The starting design is an antibody Fv directed at a heavy-metal-associated domain-containing protein from Planctomycetales. Its CDR-L1 loop lies across a helix and a strand of the target, while CDR-H1 and CDR-H2 meet that strand and a nearby loop. All structures and outcomes here are computed predictions, and none is a laboratory measurement.

Target: MNQPVRLLVSAMLLTGWLVSTANAASPVKNASAIVVKDMHCATCAQKIAAKLYAVPAVLEVRADVKSNTAYIVPQSNKQVSPRALWEAVEAAGFEPVALNGPSGSFKSKPTK

Starting design: VH: QVQLVQSGAEVKKPGASVKVSCKGSGYTFTDYKMHWVRQAPGQRLEWIGEILPDYGTTKYNQKFKGRVTLTVDISASTAYMELSSLRSEDTAVYYCARTDRRSGTPGDIWGQGTLVTVSS VL: DVVMTQSPLSLPVTPGEPASISCRSSQSLLEGGFVSWLNWYLQKPGQSPQLLIYGISLRASGVPDRFSGSGSGTDFTLKISRVEAEDVGVYYCMQKSYDSTTFGQGTKVEIK

Numbering is sequential along each chain. Binder residues carry H: (heavy) or L: (light), and target residues have no prefix. L:Gly33 and L:Val35 form backbone-to-backbone hydrogen bonds with Val65 and Ala63, L:Phe34 covers Arg62, Asp64 and Tyr71, and L:Trp37 rests on the helix at Ala49 and Tyr53. H:Asp31 and H:Lys33 make salt bridges with Lys78 and Glu60.

The predicted affinity of the H:Asp54Gly variant, set against the starting design, comes out ahead. In CDR-H2, the aspartate lies against Ser76, which the glycine only grazes, and the neighbouring H:Tyr55 gains a contact with Leu59. Removing the side chain may free the loop to settle its tyrosine on a hydrophobic surface. The mutation is kept.

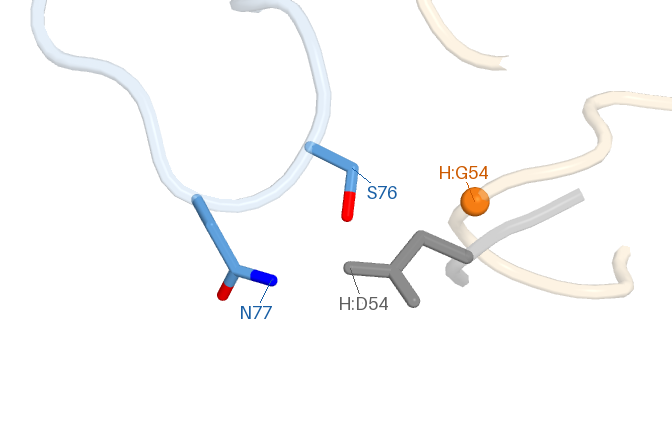
H:Asp54Gly beside Ser76 and Asn77, with the old side chain in gray, the new residue in orange and target residues in blue. Dashes in these pictures mark polar contacts in a single prediction; the text follows the consensus of the predictions, so the two can differ.

After H:Asp108Gly, the modelled affinity is higher, and this mutation is also carried forward. Neither residue at this CDR-H3 position holds a contact with the target. Elsewhere, two like-charge pairings disappear: H:Glu50 with Glu60, and H:Lys59 with Arg62. The benefit may therefore be indirect, through a shift in pose that eases repulsion.

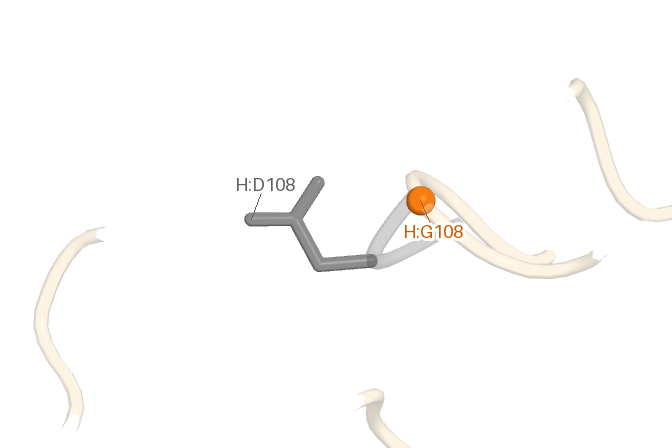
H:Asp108Gly, with the old binder laid onto the new pose and no target residue near enough to draw.

The computed interface for H:Leu52Thr is likely better than that of the best design so far, so it joins the two glycines. The CDR-H2 leucine presses on Leu59, whereas threonine hardly reaches it, and L:Leu29 picks up Ala42. A smaller residue here may let the Fv seat more comfortably as a whole.

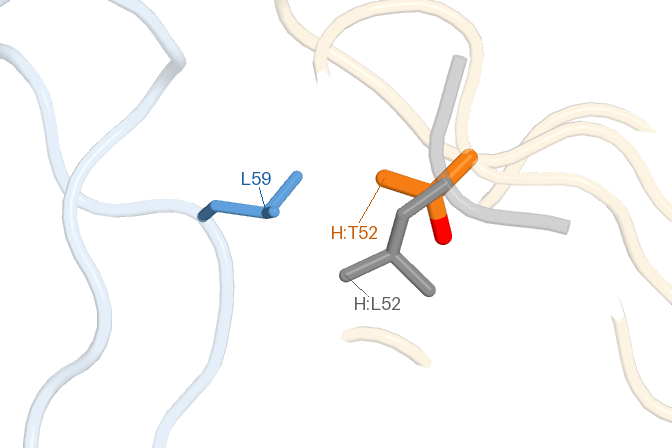
H:Leu52Thr beside Leu59.

Set against this triple mutant, L:Phe34Tyr comes out even in predicted affinity and is not kept. Both rings cover Arg62, Asp64 and Tyr71, so the hydroxyl seems to add little. The L:Gly33 hydrogen bond to Val65 and the L:Val35 contact with Gln46 drop out at no evident net cost.

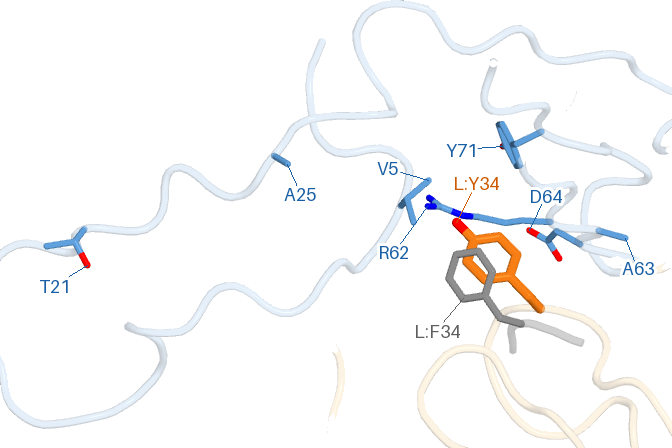
L:Phe34Tyr among target residues including Arg62, Asp64 and Tyr71.

After L:Gly32Asp, the expected affinity is the same, and the glycine stays. Either residue at this CDR-L1 position only brushes Lys66. An aspartate could in principle pair with that lysine, but no salt bridge appears.

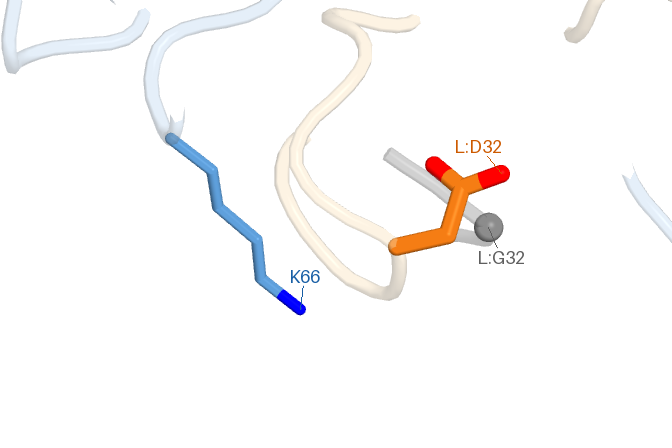
L:Gly32Asp beside Lys66.

For H:Gly54Asp, which restores the starting residue, the modelled interface is likely worse than that of the best design so far. Where glycine scarcely meets Ser76, aspartate lies against it and forms hydrogen bonds, including one to its backbone. Across the site, however, L:Val35 loses its packing against Ala63. Both comparisons at this position favor glycine, suggesting that the aspartate's local contacts come at the expense of fit elsewhere. Glycine is retained.

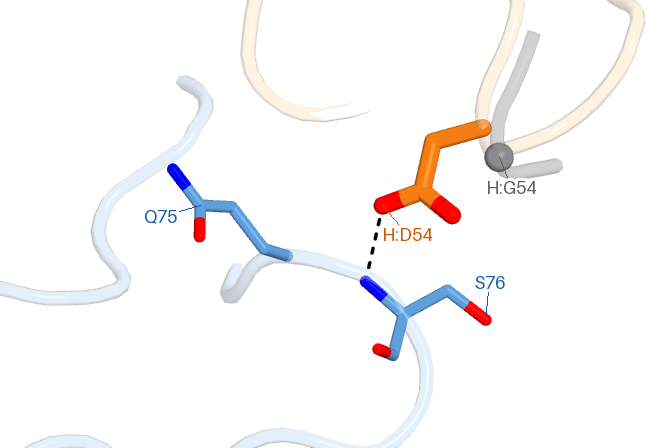
H:Gly54Asp beside Gln75 and Ser76.

The predicted affinity of the H:Gly104Leu variant comes out far behind the best design so far, and it is dropped. This CDR-H3 glycine just skims Tyr53, while leucine presses against both Tyr53 and Glu60. Meanwhile the light chain gives up two helix contacts, L:Leu29 with Ala42 and L:Trp37 with Gln46. The added bulk plausibly acts as a wedge that disturbs CDR-L1.

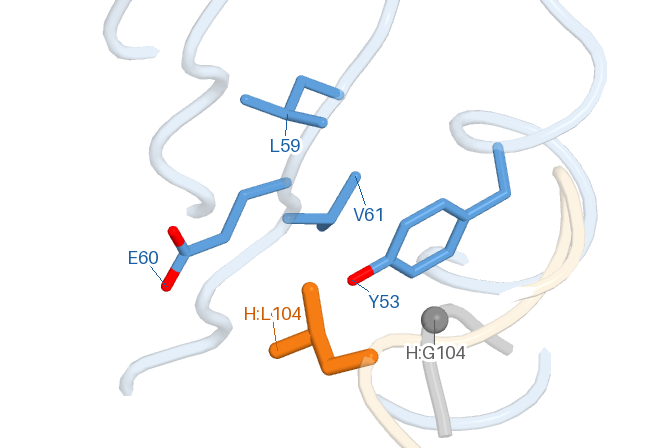
H:Gly104Leu with Tyr53, Leu59, Glu60 and Val61.

After L:Val35Asn, the computed affinity is lower, so valine remains. Valine nestles between helix and strand, touching Ala42, Ala45, Gln46 and Ala63 while pairing with the Ala63 backbone. Asparagine still touches Ala63 and bonds to its backbone, but loses the helix. L:Leu29 also leaves Ala42, and L:Phe34 leaves Tyr71. A polar amide appears poorly suited to this alanine-lined spot.

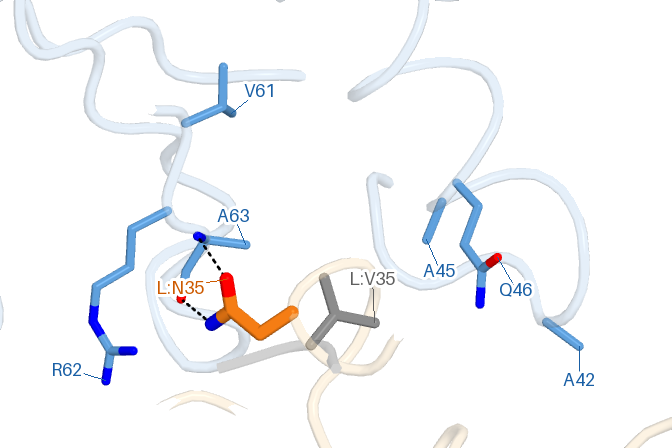
L:Val35Asn among target residues including Ala42, Ala45, Gln46 and Ala63.

The predicted interface for H:Ser103Thr is likely worse than that of the best design so far, and serine stays in CDR-H3. Both residues make only glancing contact with Tyr53, and H:Tyr55 gains a contact with Pro27. These contacts do not explain the loss.

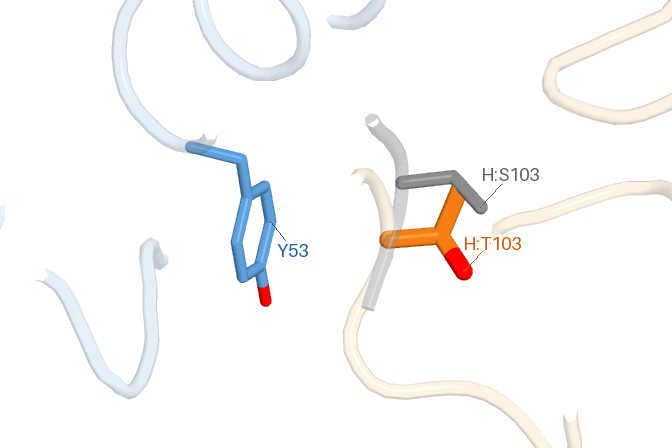
H:Ser103Thr beside Tyr53.

In modelled affinity, the L:Tyr98Leu variant comes out even with the best design so far and is set aside. Leucine lies against Arg62 as the CDR-L3 tyrosine does, suggesting that this contact needs no aromatic ring. A new H:Gly54 backbone hydrogen bond to Ser76 and an L:Phe34 contact with Ala63 bring no net gain.

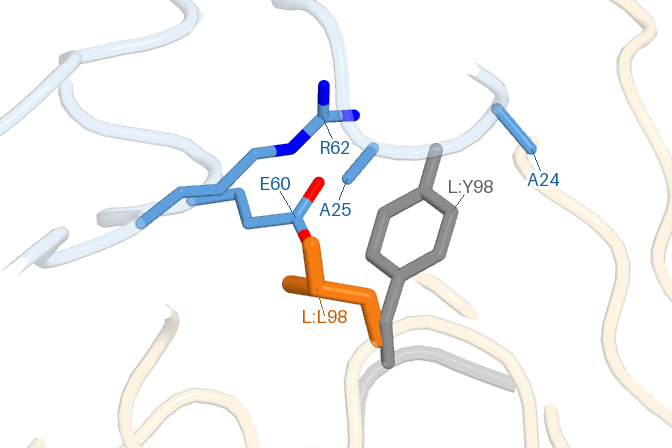
L:Tyr98Leu with Ala24, Ala25, Glu60 and Arg62.

After L:Gly55Asn, the predicted affinity is unchanged, and the mutation is not adopted. The CDR-L2 glycine grazes Gln46, and asparagine grazes Ala50 as well. H:Gly54 bonds to Ser76 and L:Phe34 reaches Ala63, but L:Leu29 and L:Val35 lose Ala42, and L:Ile56 loses Gln46. The gains and losses may cancel.

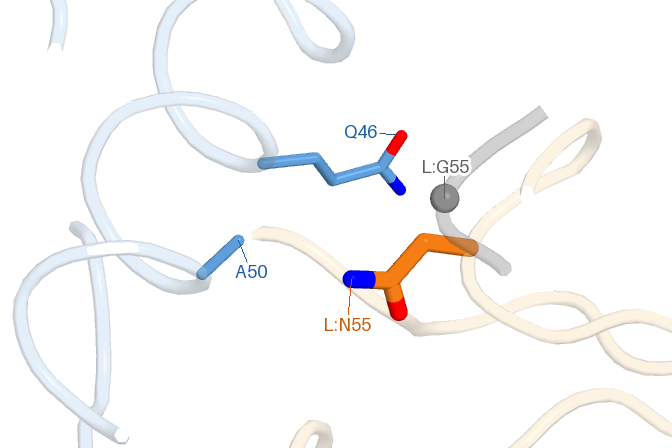
L:Gly55Asn beside Gln46 and Ala50.

The computed interface for H:Lys33Asn is likely equal to that of the best design so far, which keeps its lysine. The CDR-H1 salt bridge to Glu60 goes, leaving asparagine in faint contact with Leu59. The H:Asp31 backbone bond to Gln75 and the L:Val35 packing against Ala63 also go. However, H:Lys59 now pairs with Glu60, so one lysine may be standing in for another.

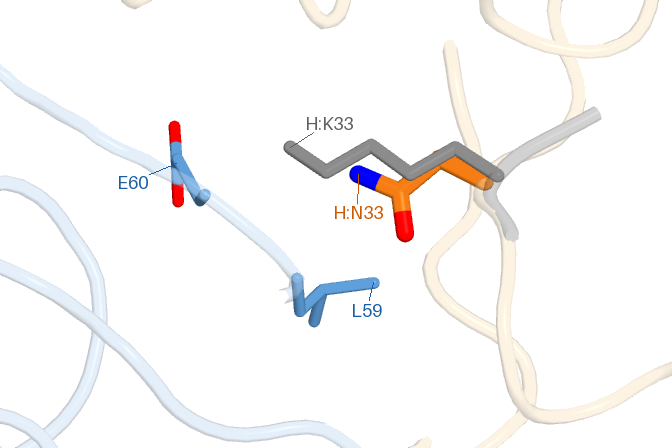
H:Lys33Asn beside Leu59 and Glu60.

The expected affinity of the H:Arg102Gly variant comes out level with the best design so far, and arginine is retained. This CDR-H3 side chain leans on Ala54, while glycine only brushes Ala50 and Tyr53. The H:Gly54 backbone gains a bond to Ser76. Either the Ala54 contact is worth little or its loss is offset.

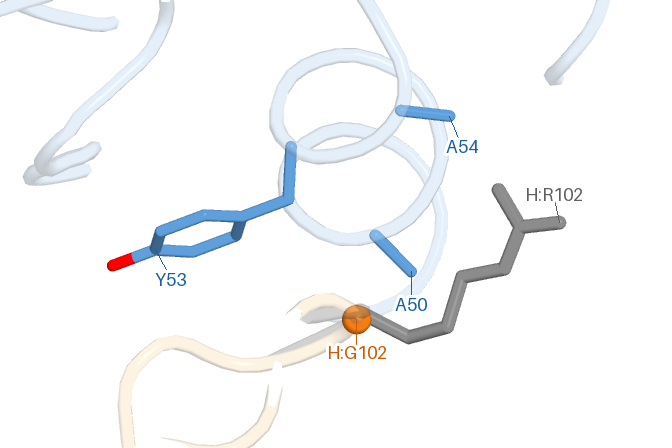
H:Arg102Gly with Ala50, Tyr53 and Ala54.

After H:Arg102Leu, the modelled affinity is again the same, and nothing is carried forward. Leucine takes over the contact with Ala54. Since arginine, glycine and leucine fare alike, neither charge nor bulk seems important here.

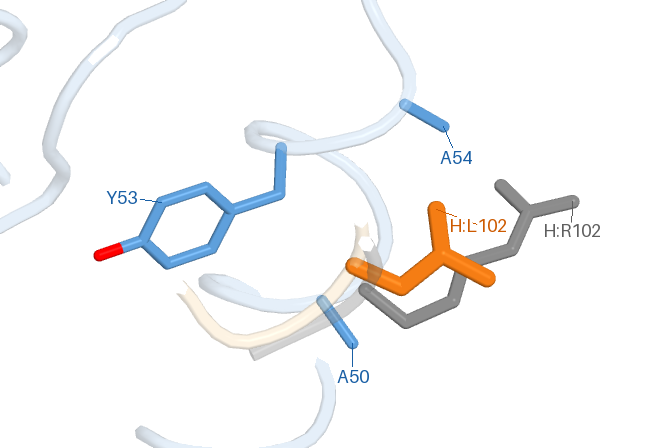
H:Arg102Leu with Ala50, Tyr53 and Ala54.

For H:Asp31Asn, the predicted interface is likely on a par with the best design so far, so aspartate stays in CDR-H1. Asparagine still rests on Gln75, though without the backbone hydrogen bond, and trades the Lys78 salt bridge for a hydrogen bond. H:Arg101 gains a contact with Ala54. A neutral polar partner appears sufficient for Lys78.

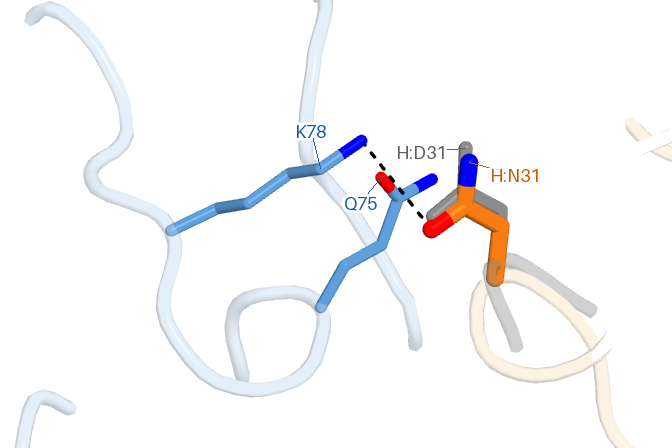
H:Asp31Asn beside Gln75 and Lys78.

The computed affinity of the L:Tyr98Gln variant, set against the best design so far, comes out even, and tyrosine remains. Glutamine preserves the contact with Arg62 and adds a hydrogen bond to it. That bond may do little more than replace one to water, which would fit the similar results for tyrosine, leucine and glutamine.

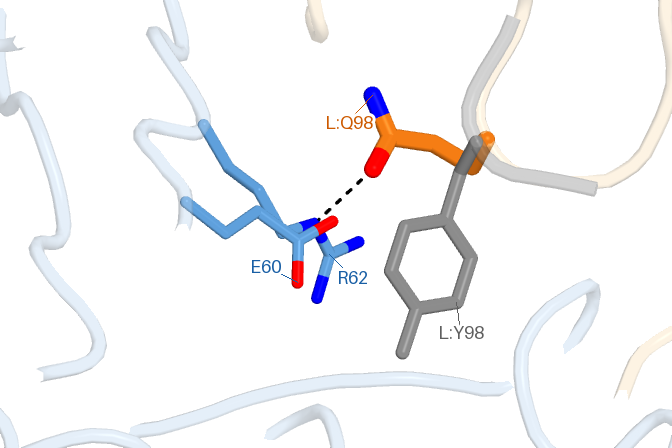
L:Tyr98Gln beside Glu60 and Arg62, with the old binder laid onto the new pose.

The best design overall is H:Leu52Thr + H:Asp54Gly + H:Asp108Gly. It is predicted to bind far better than the starting design, and its interface is modelled with confidence.

Final design: VH: QVQLVQSGAEVKKPGASVKVSCKGSGYTFTDYKMHWVRQAPGQRLEWIGEITPGYGTTKYNQKFKGRVTLTVDISASTAYMELSSLRSEDTAVYYCARTDRRSGTPGGIWGQGTLVTVSS VL: DVVMTQSPLSLPVTPGEPASISCRSSQSLLEGGFVSWLNWYLQKPGQSPQLLIYGISLRASGVPDRFSGSGSGTDFTLKISRVEAEDVGVYYCMQKSYDSTTFGQGTKVEIK

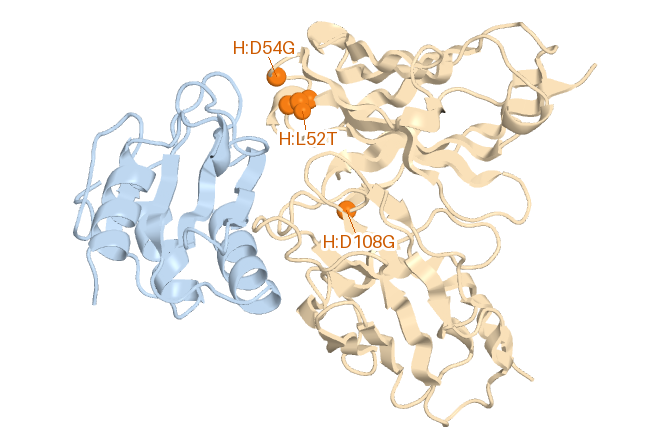
The final complex, with the target in pale blue, the binder in pale orange and the side chains that differ from the start as orange spheres.

On this target, the predictions favor an interface built around CDR-L1. It has a compact hydrophobic residue at L:Val35 between helix and strand, an aromatic ring at L:Phe34, and backbone pairing with Ala63 and Val65. L:Leu29, L:Leu30 and L:Trp37 extend that surface, and H:Tyr55 forms a second patch against Val28, Leu59, Val73 and Ser76 while bonding to the Pro74 backbone, although no variant tests these four directly.

In the heavy chain, the predictions favor small residues: threonine at H:52, serine at H:103, and glycine at H:54, H:104 and H:108. Positions H:31, H:33, H:102, L:32, L:55 and L:98 tolerate the substitutions tried, with Glu60 and Lys78 each keeping a partner. The changes to avoid are bulk at H:104, a polar amide at L:35, threonine at H:103 and aspartate at H:54 or H:108. An extra local contact is a poor trade when it appears to loosen the hold of CDR-L1.